# Fitting an antibody to the sheet edge of an MpsC domain

The binder, an antibody Fv, covers an edge and part of a face of the target's β-sheet, along with a neighbouring helix. The target is the Na+-translocating membrane potential-generating system MpsC domain-containing protein from Epulopiscium sp. Nele67-Bin004. All structures and binding outcomes here are computed predictions, not laboratory measurements.

Target sequence: MKRNIKKVSKIVNELTMFLLEHQSTNIKVGVRNFDDKVVITAVAEDIEKMDIAVTNLKKSLSYPRTREIEEYCWELTGESETESGLAIVGSMVDEATIDYDETQLYVQLTRLIKK

Starting design: VH: QVQLQESGPGLVKPSETLSLTCTVSGGSLSSDVYQWGWIRQPPGKGLEWIGSILNSGSTDYNPSLKSRVTISVDTSKNQFSLKMNSMTAADTAVYYCARQDLIKIGPKVYTRTHSNDYWGQGTLVTVSS VL: QSALTQPPSVSGAPGQRVAISCTGSSAALENRLFIHWYQQLPRTAPKLLIYGRKTRQSGVPDRFSGSQSGTSASLVITGLQPEDEADYFCQSYDVDDFALVFGTGTKVTVL

The predicted pose of the binder on its target:
């Protein structure tokens, strides 16, 4: 099984858990594969405490993606006891876009394929 | 106050390449908090987005036009440009450049509303023999 | 490829209320997070009125309001003025095509 497939699946899982923890009533997730990148999108309705959710997303998704950090965070996945998995998401993506209003949240994550 | 101004030929022959430049004043293309776009409007018709560019050179294009469009940026001149190949009569339109909201809110994290907050005055491009 | 559909025209007398709808296909609008609205006066460039569904751009009078629900969005003009006679366009971002999409446009006539 390819490690890239597992990493994309982990991103989707952690993002979905985060949105559900913010009491979203409706989540739509998309995964698009391109030759040079994977783009992951989520639209979530009825997010509670939107300002807190956006602050947490901004902080976690700002975590740098370097080969060393990405591999270190990946090796710790099964050993982490923290409740926040979004830092591992940040270590696996190159760019994030967040759009929101009072109740709806949109997240777009871009993972470049480096080979 | 940010101002955008289109420049280029108003007449293009069929099958030739359109080349337009947008000059930005009152703001900087070196900023990474906006992206810059081209939009067109055939006479008496609606608006069609052509494409957008970041100051890094990263582009997005309308899928229906992607095969013949190139957008580029020259930060030293505070300009961005549109090239569109293989022009036909259907490409006759007013061409606008615009600033598009892209706000950096953290390292590698942006908030985009995908709105066009400043527009140039537009330039009519006619495709005719 | 999917367009946002608007009525071709609406009209009202000064002081009246007019509403402009913006409707997408079932999948298209559900995937378009926020609707923006533009006013285009005759022979001028479009001007941003409303962004993010309902936020008025600086300098836009409060008689302009926006809302969005499900597969539909609406721009409402109350207290219609002669200077409001213009074309109005909605615009969204299509997350499937990574593309900005404009509505078909609505001409507002002040009687």
């Amino acid at each position: 099984m390819k490690r890239n497939i597992k990493k994309v699946s982990k991103i989707v899982n952690e993002l979905t858990m985060f949105l559900l923890e913010h009491q979203s009533t409706n989540i739509k997730v998309g995964v698009r594969n391109f030759d040079d990148k994977v783009v992951i999108t989520a639209v979530a309705e009825d997010i509670e405490k939107m300002d807190i959710a956006v602050t947490n997303l901004k902080k976690s998704l700002s975590y740098p993606r370097t080969r060393e950090i990405e591999e270190y965070c990946w090796e710790l996945t099964g050993e982490s006891e923290t409740e926040s998995g979004l830092a591992i998401v940040g270590s696996m993506v190159d760019e994030a876009t967040i759009d929101y209003d009072e109740t709806q949240l949109y997240v777009q994550l871009t993972r470049l394929i480096k080979k | 106050q940010v101002q955008l101004q289109e420049s280029g030929p108003g007449l293009v022959k069929p099958s030739e390449t359109l080349s337009l430049t947008c000059t930005v004043s009152g703001g900087s293309l070196s900023s990474d908090v906006y992206q810059w776009g081209w939009i067109r409007q055939p006479p008496g018709k609606g608006l069609e987005w052509i494409g957008s560019i970041l100051n890094s050179g990263s582009t997005d294009y309308n899928p229906s036009l992607k095969s013949r469009v190139t957008i580029s940026v020259d930060t030293s001149k505070n300009q961005f440009s549109l090239k569109m190949n293989s022009m036909t009569a259907a490409d006759t339109a007013v061409y606008y450049c615009a600033r598009q909201d892209l706000i950096k809110i953290g390292p590698k994290v942006y908030t985009r509303t995908h709105s066009n907050d400043y527009w140039g005055q537009g330039t009519l491009v006619t495709v005719s023999s | 490829q999917s367009a946002l559909t608007q009525p071709p025209s609406v009209s009202g007398a000064p002081g009246q209320r007019v509403a402009i709808s913006c409707t997408g296909s079932s999948a298209a609008l559900e995937n378009r997070l926020f609707i923006h609205w533009y006013q285009q006066l005759p022979r001028t460039a479009p001007k941003l009125l409303i962004y993010g569904r309902k936020t008025r751009q600086s300098g836009v009078p409060d008689r302009f309001s926006g809302s969005q629900s499900g597969t539909s969005a609406s721009l409402v003009i109350t207290g219609l003025q002669p200077e409001d006679e213009a074309d109005y366009f909605c615009q969204s971002y299509d997350v499937d095509d990574f593309a900005l999409v404009f509505g078909t446009g609505t001409k507002v006539t002040v009687l």

Numbering is sequential along each chain. Binder residues are marked VH or VL, and unmarked residues belong to the target. Each trial mutates the template, meaning the best design so far.

At the start, CDR-H3 pairs its backbone with the target strand at Ala96 and Ile98, while the VL loops lie across the sheet.

## The strand edge and its flanks

Problem 1. VH Thr111 hydrogen-bonds to Asp99 and the Ile98 backbone, and the VL Asp96 backbone bonds to Arg32. What do VH Thr111Ile and VL Asp96Val do?

Solution. Predicted binding is much stronger, and both mutations enter the template. VH Ile111 rests against Tyr100, VH Arg112 gains a backbone bond to Ile98, and VL Val96 keeps the Arg32 bond. Nonpolar packing and extended strand pairing may outweigh the lost threonine bonds, though neither mutation is tested alone.

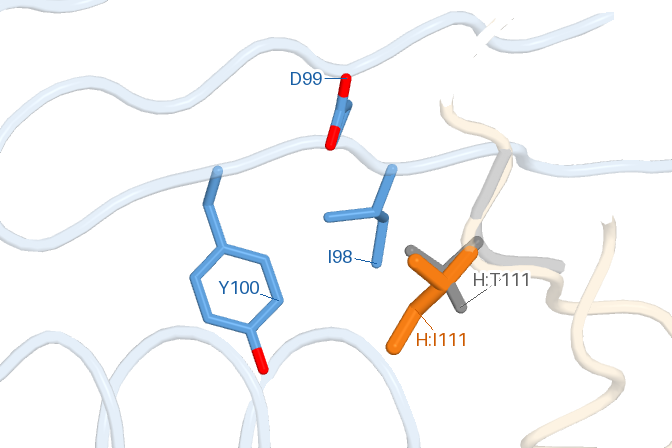
VH Thr111Ile beside Ile98, Asp99 and Tyr100, with the old side chain gray, the new one orange and target residues blue. Dashes in these pictures mark polar contacts in a single prediction; some don't hold up in repeat predictions, and the text doesn't count them.

Problem 2. VH Tyr110 touches Glu95 and Thr97, VH Arg112 touches Thr97, and both pair with the target backbone. How do VH Tyr110Val and VH Arg112Asn fare?

Solution. They come out far behind in the prediction. No reliable binding arrangement emerges, so new contacts cannot be assigned. Shortening both side chains may leave the strand pairing poorly supported.

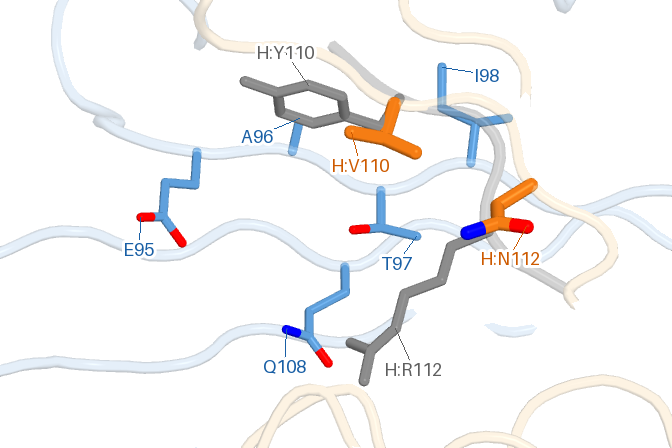
VH Tyr110Val and VH Arg112Asn near Glu95, Ala96, Thr97 and Ile98.

Problem 3. VL Lys54 forms a salt bridge with Glu102, and VL Phe98 lies against Arg32, Phe34, Val39, Thr41 and Gln108. What follows from VL Lys54Tyr with VL Phe98Thr?

Solution. The pair is predicted to be very damaging. VL Tyr54 makes no lasting contact, and VL Thr98 only grazes the sheet. Threonine is probably too small to cover this patch, and the lost salt bridge may add to the cost.

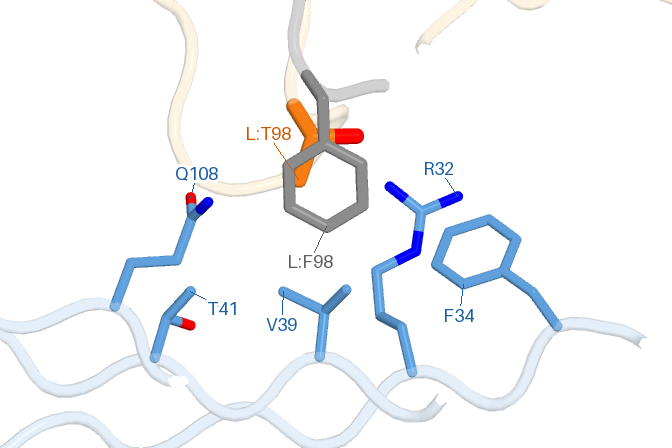
VL Phe98Thr among Arg32, Phe34, Val39, Thr41 and Gln108.

## The helix beside the sheet

Problem 4. VH Val109 nestles among Leu61, Ser62, Ala96 and Ile98, while VH Tyr110 covers Glu95 and Thr97. What happens with VH Val109Lys and VH Tyr110Gln?

Solution. This is a far poorer predicted binder, with no dependable placement on the target. A charged lysine plausibly suits the largely nonpolar cleft badly, although losing the tyrosine may also matter.

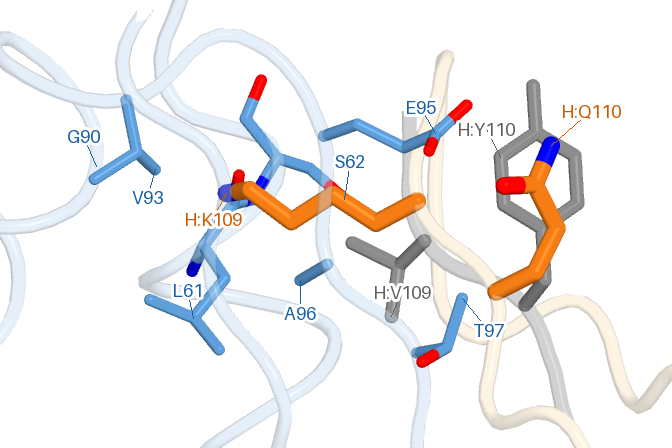
VH Val109Lys and VH Tyr110Gln, laid onto the template's pose, near Leu61, Ser62, Glu95 and Ala96.

Problem 5. VH Gly106 brushes Ser62, and VL Leu29 has no stable target contact. What is the effect of VH Gly106Arg with VL Leu29Thr?

Solution. Predicted binding is much weaker. VH Arg106 reaches Lys58, Lys59 and Ser62, while VH Val109 loses Ala96. Placing positive charge beside lysines may be costly, or either mutation may distort its loop.

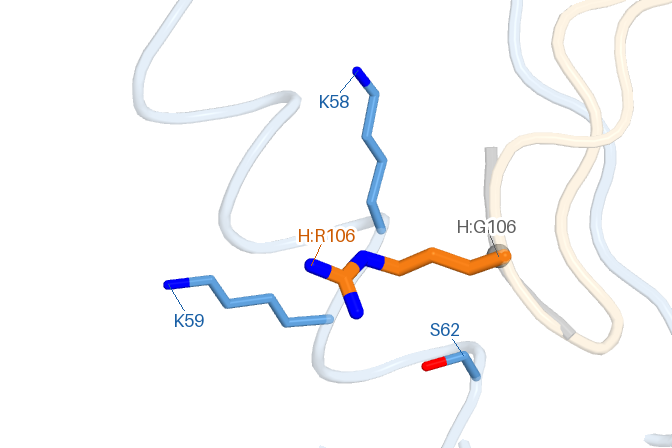
VH Gly106Arg beside Lys58, Lys59 and Ser62.

## Around Tyr100 and Tyr106

Problem 6. VH Ile111 leans on Tyr100, and VL Leu29 lies outside the contact surface. How do VH Ile111Val and VL Leu29Ile compare with the template?

Solution. The variant is predicted to bind far more weakly. VH Val111 meets Ile98 instead of Tyr100, and VL Ile29 stays off the target. Lost tyrosine packing could be responsible, as could a change in the shape of CDR-L1.

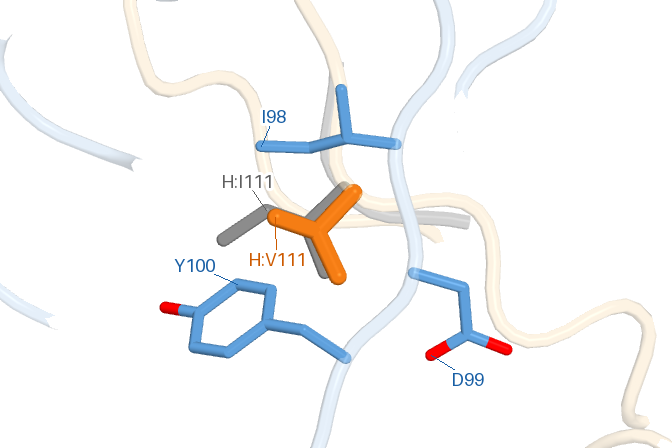
VH Ile111Val with Ile98, Asp99 and Tyr100.

Problem 7. VL Leu33 touches Tyr106, whereas VL Leu29 has no regular target partner. What comes of VL Leu29Tyr and VL Leu33Phe?

Solution. The design falls behind in the prediction. VL Phe33 spreads over Val43, Asp99 and Tyr106, and VL Tyr29 finds no partner. These contacts do not explain the decline.

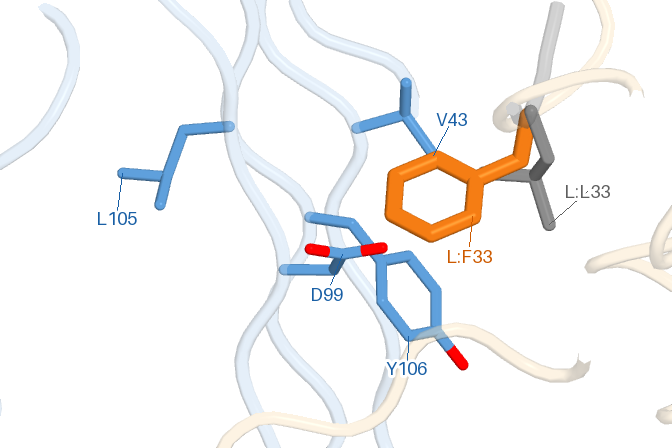
VL Leu33Phe near Val43, Asp99 and Tyr106.

Problem 8. VH Ile111 contacts Tyr100, while VL Tyr93 sits against Tyr106 and hydrogen-bonds to Gln108. What do VH Ile111Thr and VL Tyr93Ser bring?

Solution. They are predicted to be severely damaging, and the complex cannot be modelled with confidence. Both introduce small polar side chains, probably removing packing against both target tyrosines at once.

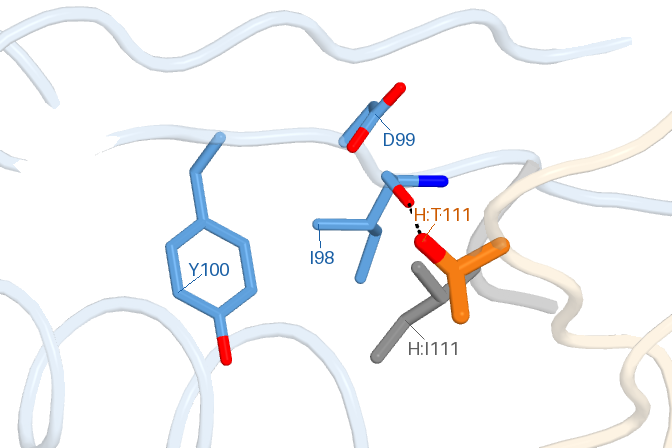
VH Ile111Thr beside Ile98, Asp99 and Tyr100.

Problem 9. VH Arg112 touches Thr97 and pairs with the Ile98 backbone, and VH His114 just reaches Tyr106. How does binding respond to VH Arg112Asn and VH His114Phe?

Solution. The variant is predicted to bind more tightly and becomes the template. VH Asn112 keeps the backbone bond, and VH Phe114 settles against Tyr106. The more hydrophobic ring may suit that tyrosine, although the credit cannot be divided. VH Arg112Asn, also present in trial 2, is thus predicted to be tolerated in this pairing.

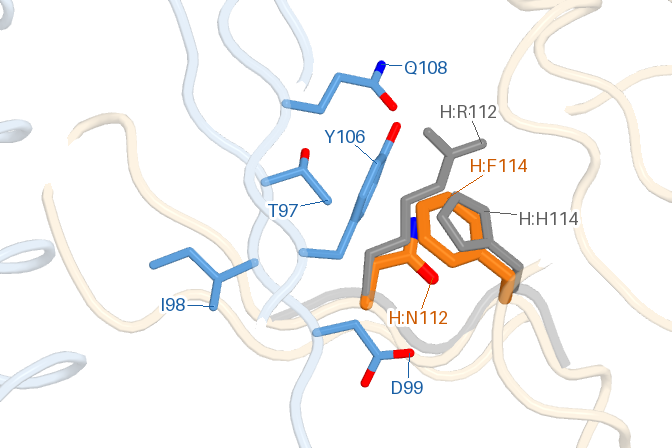
VH Arg112Asn and VH His114Phe near Thr97, Ile98 and Tyr106.

Problem 10. VH Gln100 makes no persistent target contact, and VL Val95 touches Tyr106. Where do VH Gln100Asn and VL Val95Thr leave the design?

Solution. It comes out ahead in the prediction, and both mutations join the template. VL Thr95, similar in shape to valine, still touches Tyr106, and VH Asn100 remains off the target. The contacts offer no clear reason for the gain.

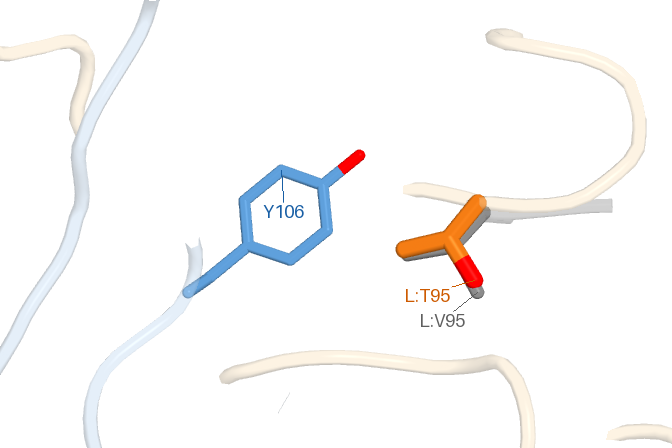
VL Val95Thr next to Tyr106.

## Along the paired strand

Problem 11. VH Tyr110 lies on Glu95 and pairs with Ala96 and Ile98, while VL Asp97 skims Arg32. What results from VH Tyr110Val and VL Asp97Leu?

Solution. Predicted binding is weaker. VH Val110 keeps the backbone pairing but touches Thr97 instead of Glu95, and VL Leu97 has no lasting contact. VH Ile105 loses a backbone bond to Lys58 and VH Pro107 leaves Ser62, suggesting a looser hold on the helix.

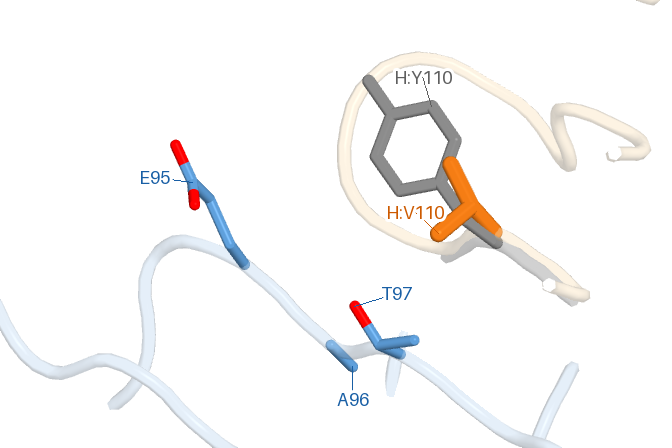
VH Tyr110Val beside Glu95, Ala96 and Thr97.

Problem 12. VH Tyr110 covers Glu95, and VL Lys54 now only grazes Glu102. How do VH Tyr110Thr and VL Lys54Asp perform?

Solution. They give a much poorer predicted binder. The antibody shifts, VH Thr110 pairs with Asp94 and Ala96 instead of Ala96 and Ile98, and VL Asp54 has no steady partner. The tyrosine may help hold the strands in register, and Glu102 may repel the aspartate.

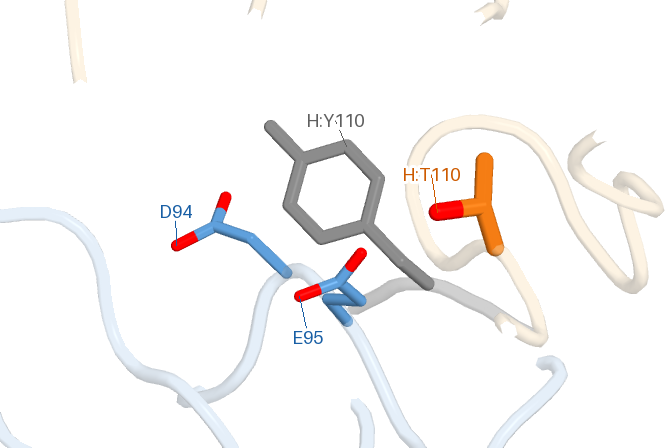
VH Tyr110Thr near Asp94 and Glu95, with the old binder laid onto the new pose.

Problem 13. VH Leu54 lightly touches Glu95, against which VH Tyr110 rests. What happens when VH Leu54Tyr accompanies VH Tyr110Val?

Solution. The combination is predicted to be damaging. VH Tyr54 makes no stable contact, VH Val110 touches Thr97, and the same helix contacts disappear as in trial 11. That repetition points toward the shared mutation, without isolating it.

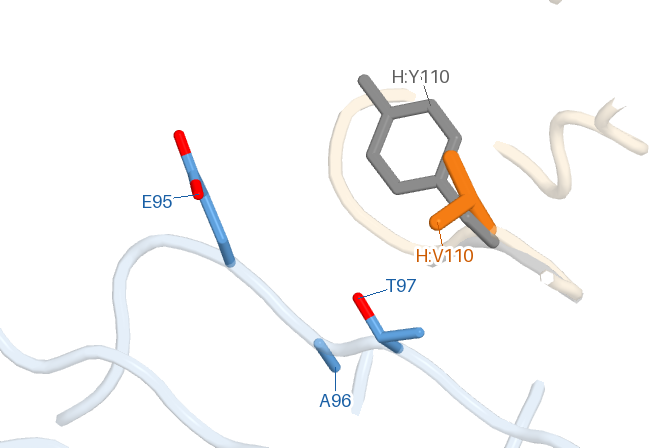
VH Tyr110Val with Glu95, Ala96 and Thr97.

Problem 14. VH Lys108 touches Ser62 and Asp94, pairs with Ala96, and hydrogen-bonds to the backbones of Tyr63, Gly90 and Val93. VL Glu30 brushes Lys28. What do VH Lys108His and VL Glu30Gly do?

Solution. The variant is predicted to bind much more weakly. In a shifted pose, VH His108 meets Pro64, Arg65 and Val93, several helix contacts vanish, and VL Gly30 is off the target. Histidine probably cannot replace a long lysine whose ammonium group serves several backbone carbonyls.

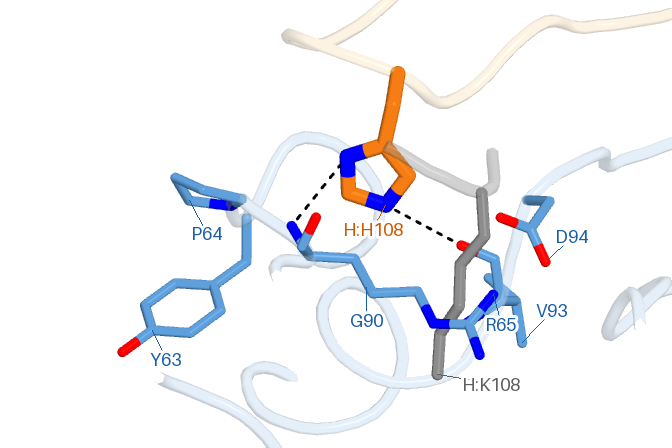
VH Lys108His near Tyr63, Pro64, Arg65, Gly90 and Val93, with the old binder laid onto the new pose.

Problem 15. VH Ile111 rests on Tyr100, and VL Lys54 skims Glu102. How do VH Ile111Val and VL Lys54Asn fare?

Solution. They are predicted to be tolerated, with binding about unchanged, and the template stays. VH Val111 touches both Ile98 and Tyr100, while VL Asn54 has no steady contact. Valine seems adequate when it still reaches Tyr100, so the loss in trial 6 may reflect VL Leu29Ile or the earlier template.

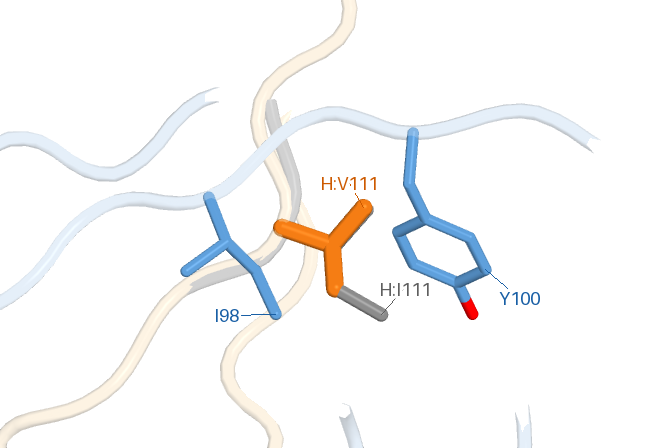
VH Ile111Val beside Ile98 and Tyr100.

## The whole interface

The best design comes from trial 10. It carries VH Gln100Asn, VH Thr111Ile, VH Arg112Asn, VH His114Phe, VL Val95Thr and VL Asp96Val. Its interface is confidently modelled, and its predicted binding is far stronger than the starting design's.

Final design: VH: QVQLQESGPGLVKPSETLSLTCTVSGGSLSSDVYQWGWIRQPPGKGLEWIGSILNSGSTDYNPSLKSRVTISVDTSKNQFSLKMNSMTAADTAVYYCARNDLIKIGPKVYINTFSNDYWGQGTLVTVSS VL: QSALTQPPSVSGAPGQRVAISCTGSSAALENRLFIHWYQQLPRTAPKLLIYGRKTRQSGVPDRFSGSQSGTSASLVITGLQPEDEADYFCQSYDTVDFALVFGTGTKVTVL

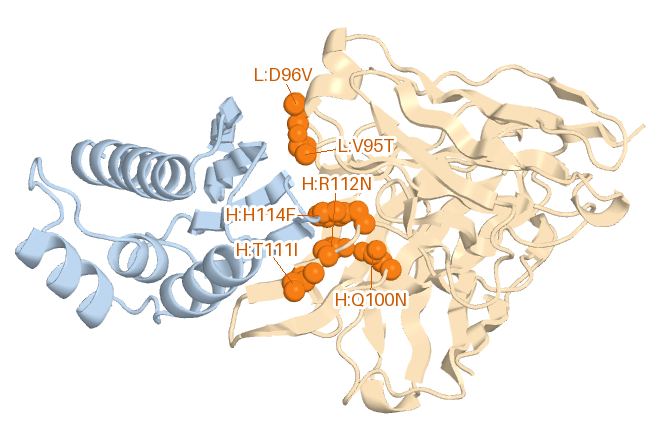
The final complex, with the target pale blue, the binder pale orange and side chains that differ from the start as orange spheres.

The predictions favor a CDR-H3 that extends the target's sheet, with the backbones of VH Lys108, VH Tyr110 and VH Asn112 bonded to Ala96 and Ile98. Because mutations come in pairs, individual side-chain preferences are inferences. They point to lysine at VH 108 for the backbone carbonyls, a compact nonpolar residue at VH 109, tyrosine at VH 110, and an aliphatic residue at VH 111 that reaches Tyr100.

On the sheet face, the predictions favor aromatic rings: VH Phe114 and VL Tyr93 against Tyr106, and VL Phe98 over Phe34 and Val39. Lysine at VL 54 appears dispensable. They argue against shrinking the interface rings, adding positive charge beside the helix at VH 106 or VH 109, and replacing VL Leu29, which may support its loop without holding the target.